# Mutating a minibinder against a Streptomyces nucleic acid-binding protein

A loop tryptophan, with an arginine as its next neighbour, is the most distinctive residue of this site on a Streptomyces nucleic acid-binding protein. Elsewhere, the site's helices mix small hydrophobic side chains with charged ones. All structures and binding outcomes here are model predictions, and experiments might show otherwise.

Target sequence: MATTYDFPSDLLAGQEELHQVRAELSALLKRLPWSVEPLDGFSDENGWRKVERPASPGWSADEQAEVEKLRRRERELAVFVSTHRYWSEITGPDQVTARSELKRAHEDPARKTPPGNT

Starting binder, 93 residues: ELEKLIFLYYDLIDAEEYGGRGASKILKRIKKVLSSKFFINLGSLFVEYAKTEKEKKKAAILKNIIDKLKNGEEVSDEEIEKAVKIFMFFLTD

Backbone model:
């Protein structure tokens, strides 16, 4: 079934940027220690439970600023996309379907080749 | 309403990055928000109209949690964390 929803261009662009920001955050966070603040490691090998967490040196000021910028932008885009006035034009059941299609709109071949606004 | 949940979600993410400090208090606030009529109704719509296999799997988890919230049953911090992440999935992911 082809999409029946004609998303505003700003909504499409916002969703696309949100995907990009989340991808950048994911890659960055994978390279960072598990905590922002320096924390001692924990290992309890005296008991019946072995809980291990390496010490975290924390994040540098530059790393914190980079994550903060991306996280701030992610939050702004999430609010923009989720609260867009377009959703008030859609009935409840169709709204669930339309939100699902928006999330995949960047994969839609029809949107890569269509003439644009009709 | 949506904006409030989204801000609390990112507050939770920040707390987790600081070793979980303050996460329990944020989850209490999220629980109060998710117990509202607005979010119970929105969550029920996601559960009823989920289409893809990935959506249906998340909807099944959400349904259990929504039913507990509707009935005033106890819901753990872990369940609330799952619920808010599933809401964010349907809203923005």

Initially, the binder's first helix lays Ile6, Phe7 and Tyr10 along target residues Arg71 to Val79, while its third helix covers target Val96. Each variant mutates the incumbent, the best binder design so far, and is compared with it.

## Variant 1

With valine in place of Ile6, tryptophan in place of Tyr10 and lysine in place of Glu55, the design is a far poorer predicted binder and is discarded. The original residues respectively touch target Ala78 and Val79, hydrogen-bond to Arg22 and Glu74, and hydrogen-bond to Ser100. The variant cannot be placed reliably on the target, so the cause remains unresolved.

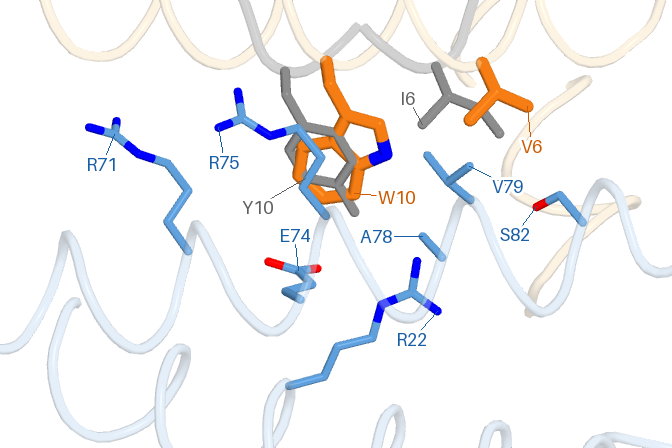
Tryptophan in place of Tyr10 and valine in place of Ile6 (old side chains gray, new orange), with target residues including Arg22, Glu74 and Val79 in blue. Each close-up shows one of several predicted models, with close polar atoms joined by dashes; the discussion ignores those that don't recur across predictions.

## Variant 2

Aspartate in place of Glu16 and phenylalanine in place of Asp77 give a better predicted binder, the new incumbent. Neither old residue holds a steady contact. Now Asp16 forms a salt bridge with target Arg49, and Phe77 lies against target Trp48. Binder Leu27 also reaches Trp48, and binder Glu81 pairs with Arg49. Engaging this loop probably explains the gain, though the two contributions cannot be separated.

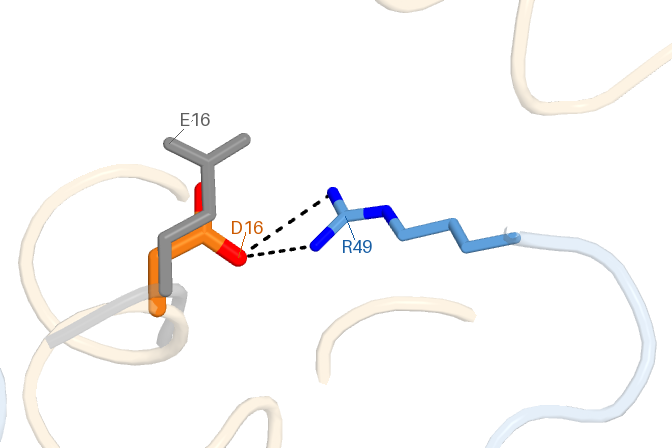
Aspartate in place of Glu16, with target Arg49.

## Variant 3

Arginine in place of Tyr18 makes a better predicted binder and is carried forward. The tyrosine rests against target Val36 and Glu37. Arginine keeps the valine contact and forms a salt bridge with the glutamate, suggesting that a long, positive side chain satisfies both neighbours.

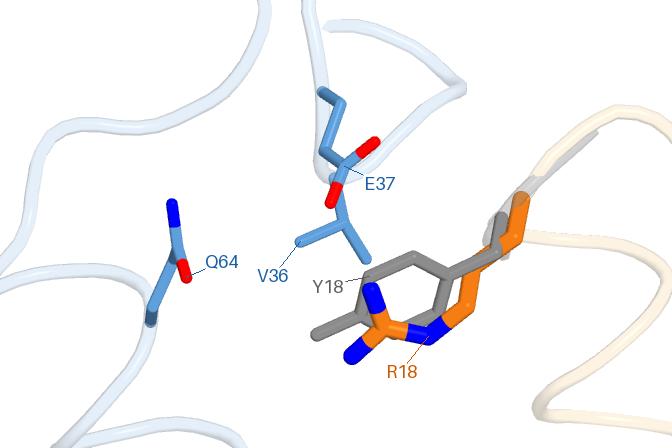
Arginine in place of Tyr18, with target Val36, Glu37 and Gln64.

## Variant 4

Tyrosine in place of Phe7 and glutamate in place of Ser24 leave predicted binding about the same, so the incumbent stays. The ring at position 7 keeps target Arg75 but loses Val79, and position 24 only grazes target Trp48 with either side chain.

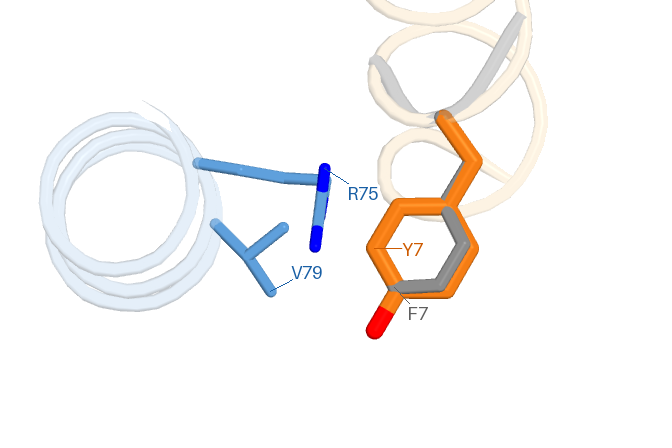
Tyrosine in place of Phe7, with target Arg75 and Val79.

## Variant 5

This variant has tyrosine in place of Phe7 and methionine in place of both Ala23 and Phe39. It is a better predicted binder, and all three mutations are kept. Where alanine touches only target Trp48, the longer Met23 also reaches Arg49. Tyr7 again loses target Val79, and position 39 stays out of contact, making Met23 the likeliest contributor. Among other shifts, binder Asp16 gains a salt bridge to target Arg53, while binder Glu81 loses its bridge to Arg49.

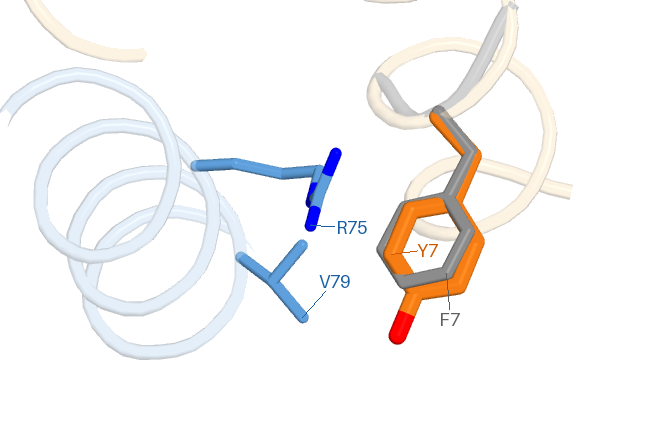
Tyrosine in place of Phe7, shown with target Arg75 and Val79.

## Variant 6

Glutamate in place of both Asp14 and Ser24, with proline in place of Lys37, yields a comparable predicted binder that is not adopted. Position 14, previously unengaged, pairs with target Arg75 but also approaches target Glu68, so attraction and repulsion may cancel. Glu24 now rests on target Trp48, and position 37 remains out of contact.

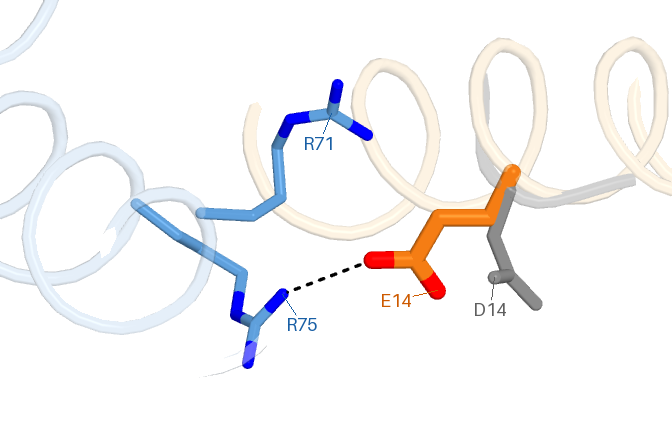
Glutamate in place of Asp14, with target Arg71 and Arg75.

## Variant 7

With lysine in place of Tyr49 and isoleucine in place of Leu91, the variant is a poorer predicted binder and is dropped. Lys49 retains the tyrosine's contacts with target Pro93 and Val96, while Ile91 keeps target Ser82 but loses Arg99. A charged chain may cover the hydrophobic patch less well than a ring, or isoleucine's branching may fit less well.

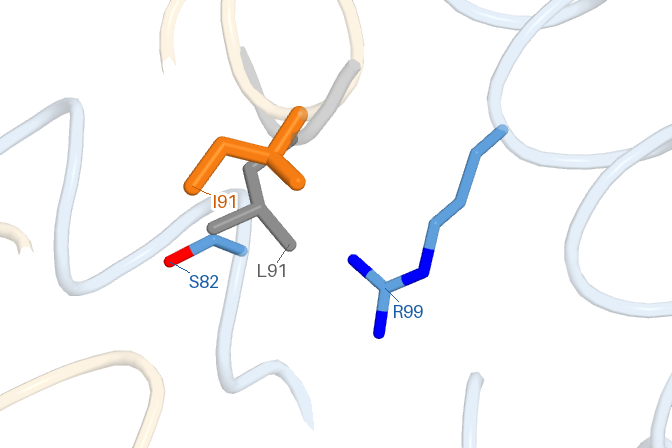
Isoleucine in place of Leu91, with target Ser82 and Arg99.

## Variant 8

Alanine in place of Val84 and glutamine in place of Asp93 make neither a better nor a poorer predicted binder, and the incumbent stands. Position 84 has no lasting contact either way. The binder's last residue trades a backbone hydrogen bond to target Lys103 for contact with target Arg22, apparently an even exchange.

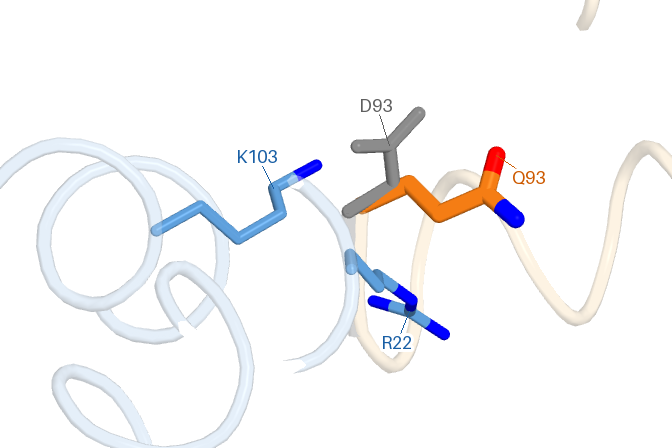
Glutamine in place of Asp93, with target Arg22 and Lys103.

## Variant 9

With glutamine in place of Leu2 and aspartate in place of Phe89, predicted binding is essentially unchanged, and neither is kept. Gln2 loosens the leucine's contact with target Thr83. Asp89 hydrogen-bonds to target Lys103, which the phenylalanine only brushes, but this backbone bond need not depend on an acidic side chain.

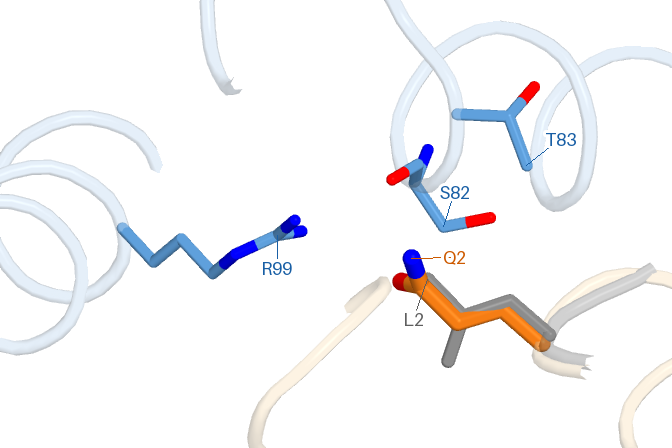
Glutamine in place of Leu2, with target Ser82, Thr83 and Arg99.

## Variant 10

Histidine in place of Tyr49, leucine in place of Lys51 and isoleucine in place of Phe89 produce a similar predicted binder, leaving the incumbent as it is. His49 preserves a ring against target Pro93 and Val96. Leu51 exchanges a faint contact with target Thr97 for packing against Ser100, and Ile89 makes a backbone hydrogen bond to target Lys103. The added contacts bring no evident benefit.

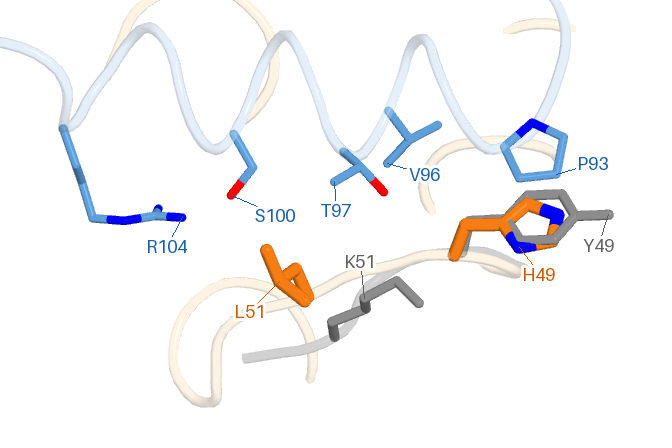
Histidine in place of Tyr49 and leucine in place of Lys51, with target Pro93, Val96, Thr97 and Ser100.

## Variant 11

Glutamate in place of both Ser24 and Leu45, with tyrosine in place of Thr92, yields a better predicted binder that becomes the incumbent. Tyr92 gives up the threonine's hydrogen bonds to target Gln15 and Arg22 but stays against target Leu18 and Ala78. Glu24 settles onto target Trp48, as does binder Glu81, while Glu45 largely releases target Gly92. Because Glu24 also appears in two neutral variants, fuller hydrophobic coverage by the Tyr92 ring is a plausible explanation, though no variant isolates it.

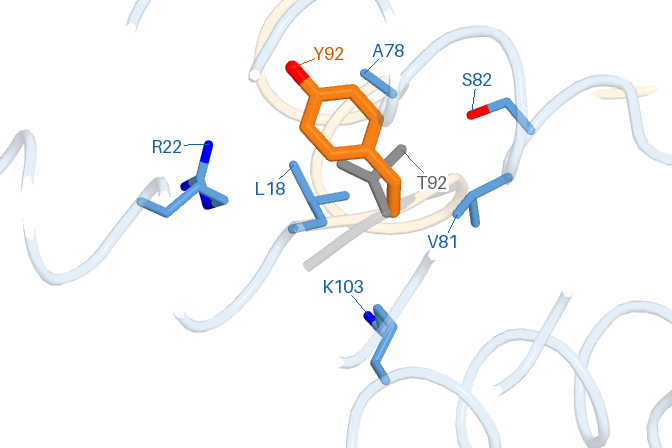
Tyrosine in place of Thr92, with target Leu18, Arg22 and Ala78.

## Variant 12

Serine in place of Leu2 gives an equivalent predicted binder and is not retained. The shorter side chain hardly reaches target Thr83, on which the leucine rests. Together with variant 9, this suggests that the contact contributes little.

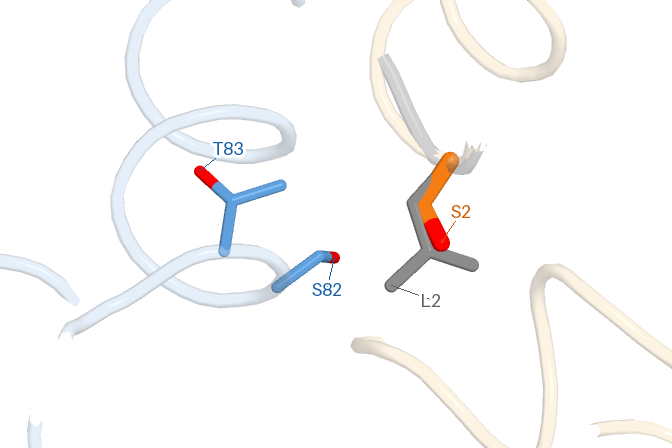
Serine in place of Leu2, with target Ser82 and Thr83.

## Variant 13

The design with glutamine in place of Tyr10 and tryptophan in place of Phe90 is a poorer predicted binder and is set aside. Tyr10 lies across target Arg71, Glu74 and Arg75, hydrogen-bonding to the glutamate. Gln10 hydrogen-bonds to all three but packs only against Arg75. Trp90 covers target Val96 and Arg99, where phenylalanine makes little contact, while binder Phe46 loses Val96. The extra hydrogen bonds may not repay the lost ring, or the bulky tryptophan may disturb its neighbours.

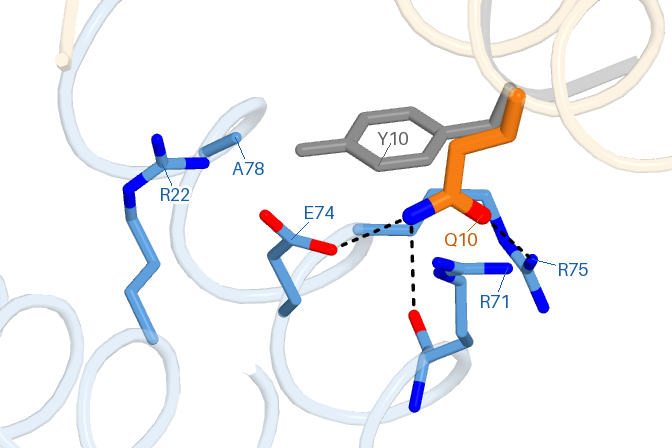
Glutamine in place of Tyr10, with target Arg71, Glu74 and Arg75.

## Variant 14

Glutamine in place of Asp16 and valine in place of Phe77 make a poorer predicted binder, so the incumbent remains. Neutral Gln16 loses the salt bridges to target Arg49 and Arg53, and the smaller Val77 no longer reaches target Trp48. Binder Met23, Glu24 and Glu81 also lose contacts with this loop. The result mirrors variant 2 and supports the loop's importance.

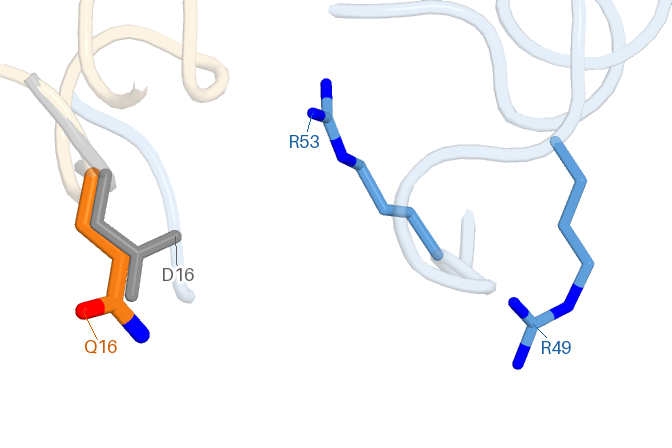
Glutamine in place of Asp16, with target Arg49 and Arg53.

## Variant 15

With lysine in place of Tyr10 and alanine in place of Arg18, the result is a poorer predicted binder, and both are dropped. Of the tyrosine's partners, Lys10 keeps only target Arg75, bringing like charges together. Ala18 loses both the contact with target Val36 and the salt bridge to Glu37. Either loss could account for the decline.

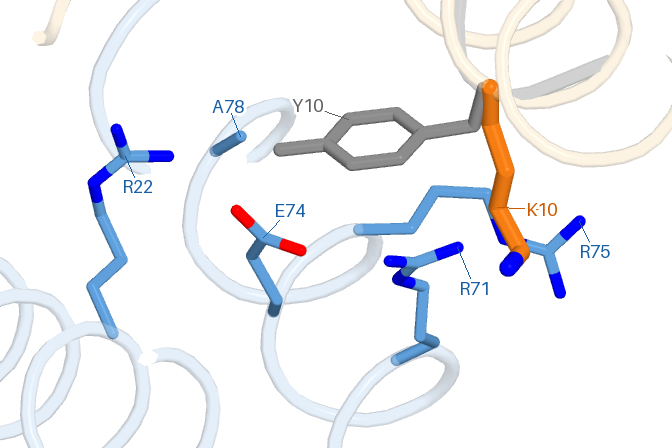
Lysine in place of Tyr10, with target Arg71, Glu74 and Arg75.

## Variant 16

Tyrosine in place of Arg18, glutamate in place of Leu27 and isoleucine in place of Tyr92 give a far poorer predicted binder, which is discarded. Tyr18 reverses variant 3, giving up its salt bridge to target Glu37, although binder Arg21 forms one instead. Glu27 loses the leucine's contact with target Trp48, and binder Met23 leaves that ring too. Ile92 keeps target Leu18 and Ala78 and adds Arg22, so the contacts point more toward the first two mutations.

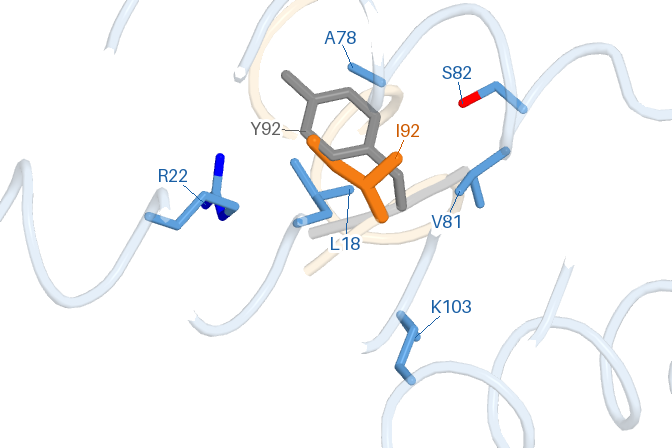
Isoleucine in place of Tyr92, with target Leu18, Arg22 and Ala78.

## Variant 17

This variant carries leucine in place of Glu17, lysine in place of Phe89 and methionine in place of Tyr92. It is a poorer predicted binder and is not adopted. Leu17 preserves the backbone hydrogen bond with target Val36 but loses the salt bridge to target Arg71. Lys89 keeps the backbone bond to target Lys103 while placing a like charge nearby. Met92 stays on target Ala78 but trades Leu18 for Arg22. Any of these may contribute.

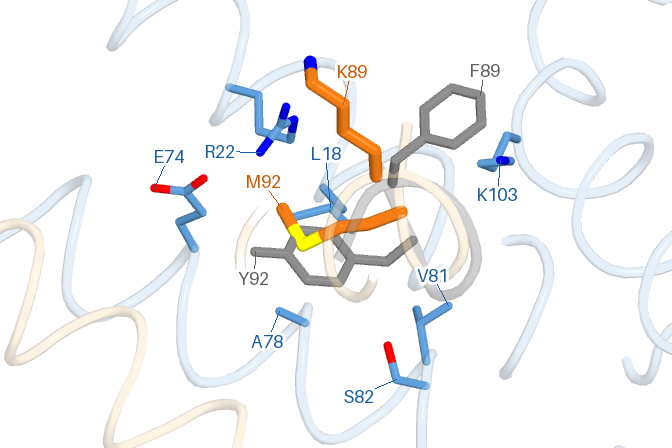
Methionine in place of Tyr92 and lysine in place of Phe89, with target Leu18, Arg22, Ala78 and Lys103.

## The final design

Variant 11 is the best overall and a far better predicted binder than the start. It accumulates Tyr7, Asp16, Arg18, Met23, Glu24, Met39, Glu45, Phe77 and Tyr92.

Final sequence: ELEKLIYLYYDLIDADERGGRGMEKILKRIKKVLSSKFMINLGSEFVEYAKTEKEKKKAAILKNIIDKLKNGEEVSFEEIEKAVKIFMFFLYD

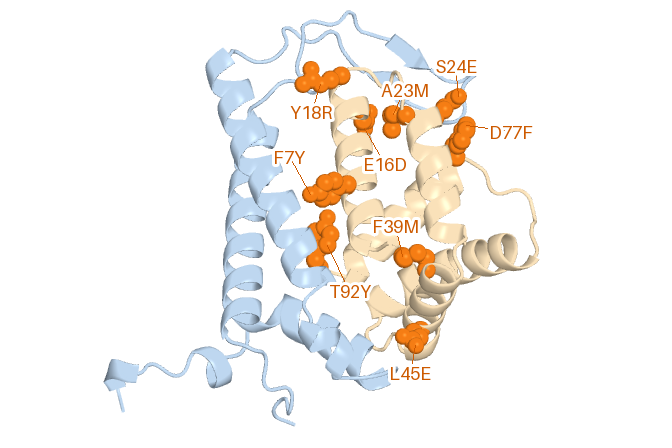
The final complex, with the target pale blue, the binder pale orange and side chains that differ from the start as orange spheres.

## What this target wants from a binder

The predictions favor surrounding target Trp48 with sizeable hydrophobic side chains, here binder Met23, Leu27 and Phe77. They also favor matched charges along the first helix: binder Asp16 for target Arg49 and Arg53, binder Glu17 for target Arg71, and binder Arg18 for target Glu37. Only the benefit of Arg18 is isolated by a single mutation.

Against the target's helices, the favored design uses rings: binder Tyr10 across target Arg71, Glu74 and Arg75, binder Tyr49 on target Pro93 and Val96, and binder Tyr92 on target Leu18 and Ala78. Histidine appears acceptable at binder position 49, and positions 2 and 89 tolerate several side chains.

The predictions argue against removing the matched charges, putting small or charged residues at binder positions 27 and 77, or replacing Tyr10, although each warning rests on combined mutations. Extra hydrogen bonds alone are an unreliable guide, since predicted binding can fall as they are added and rise as they are lost.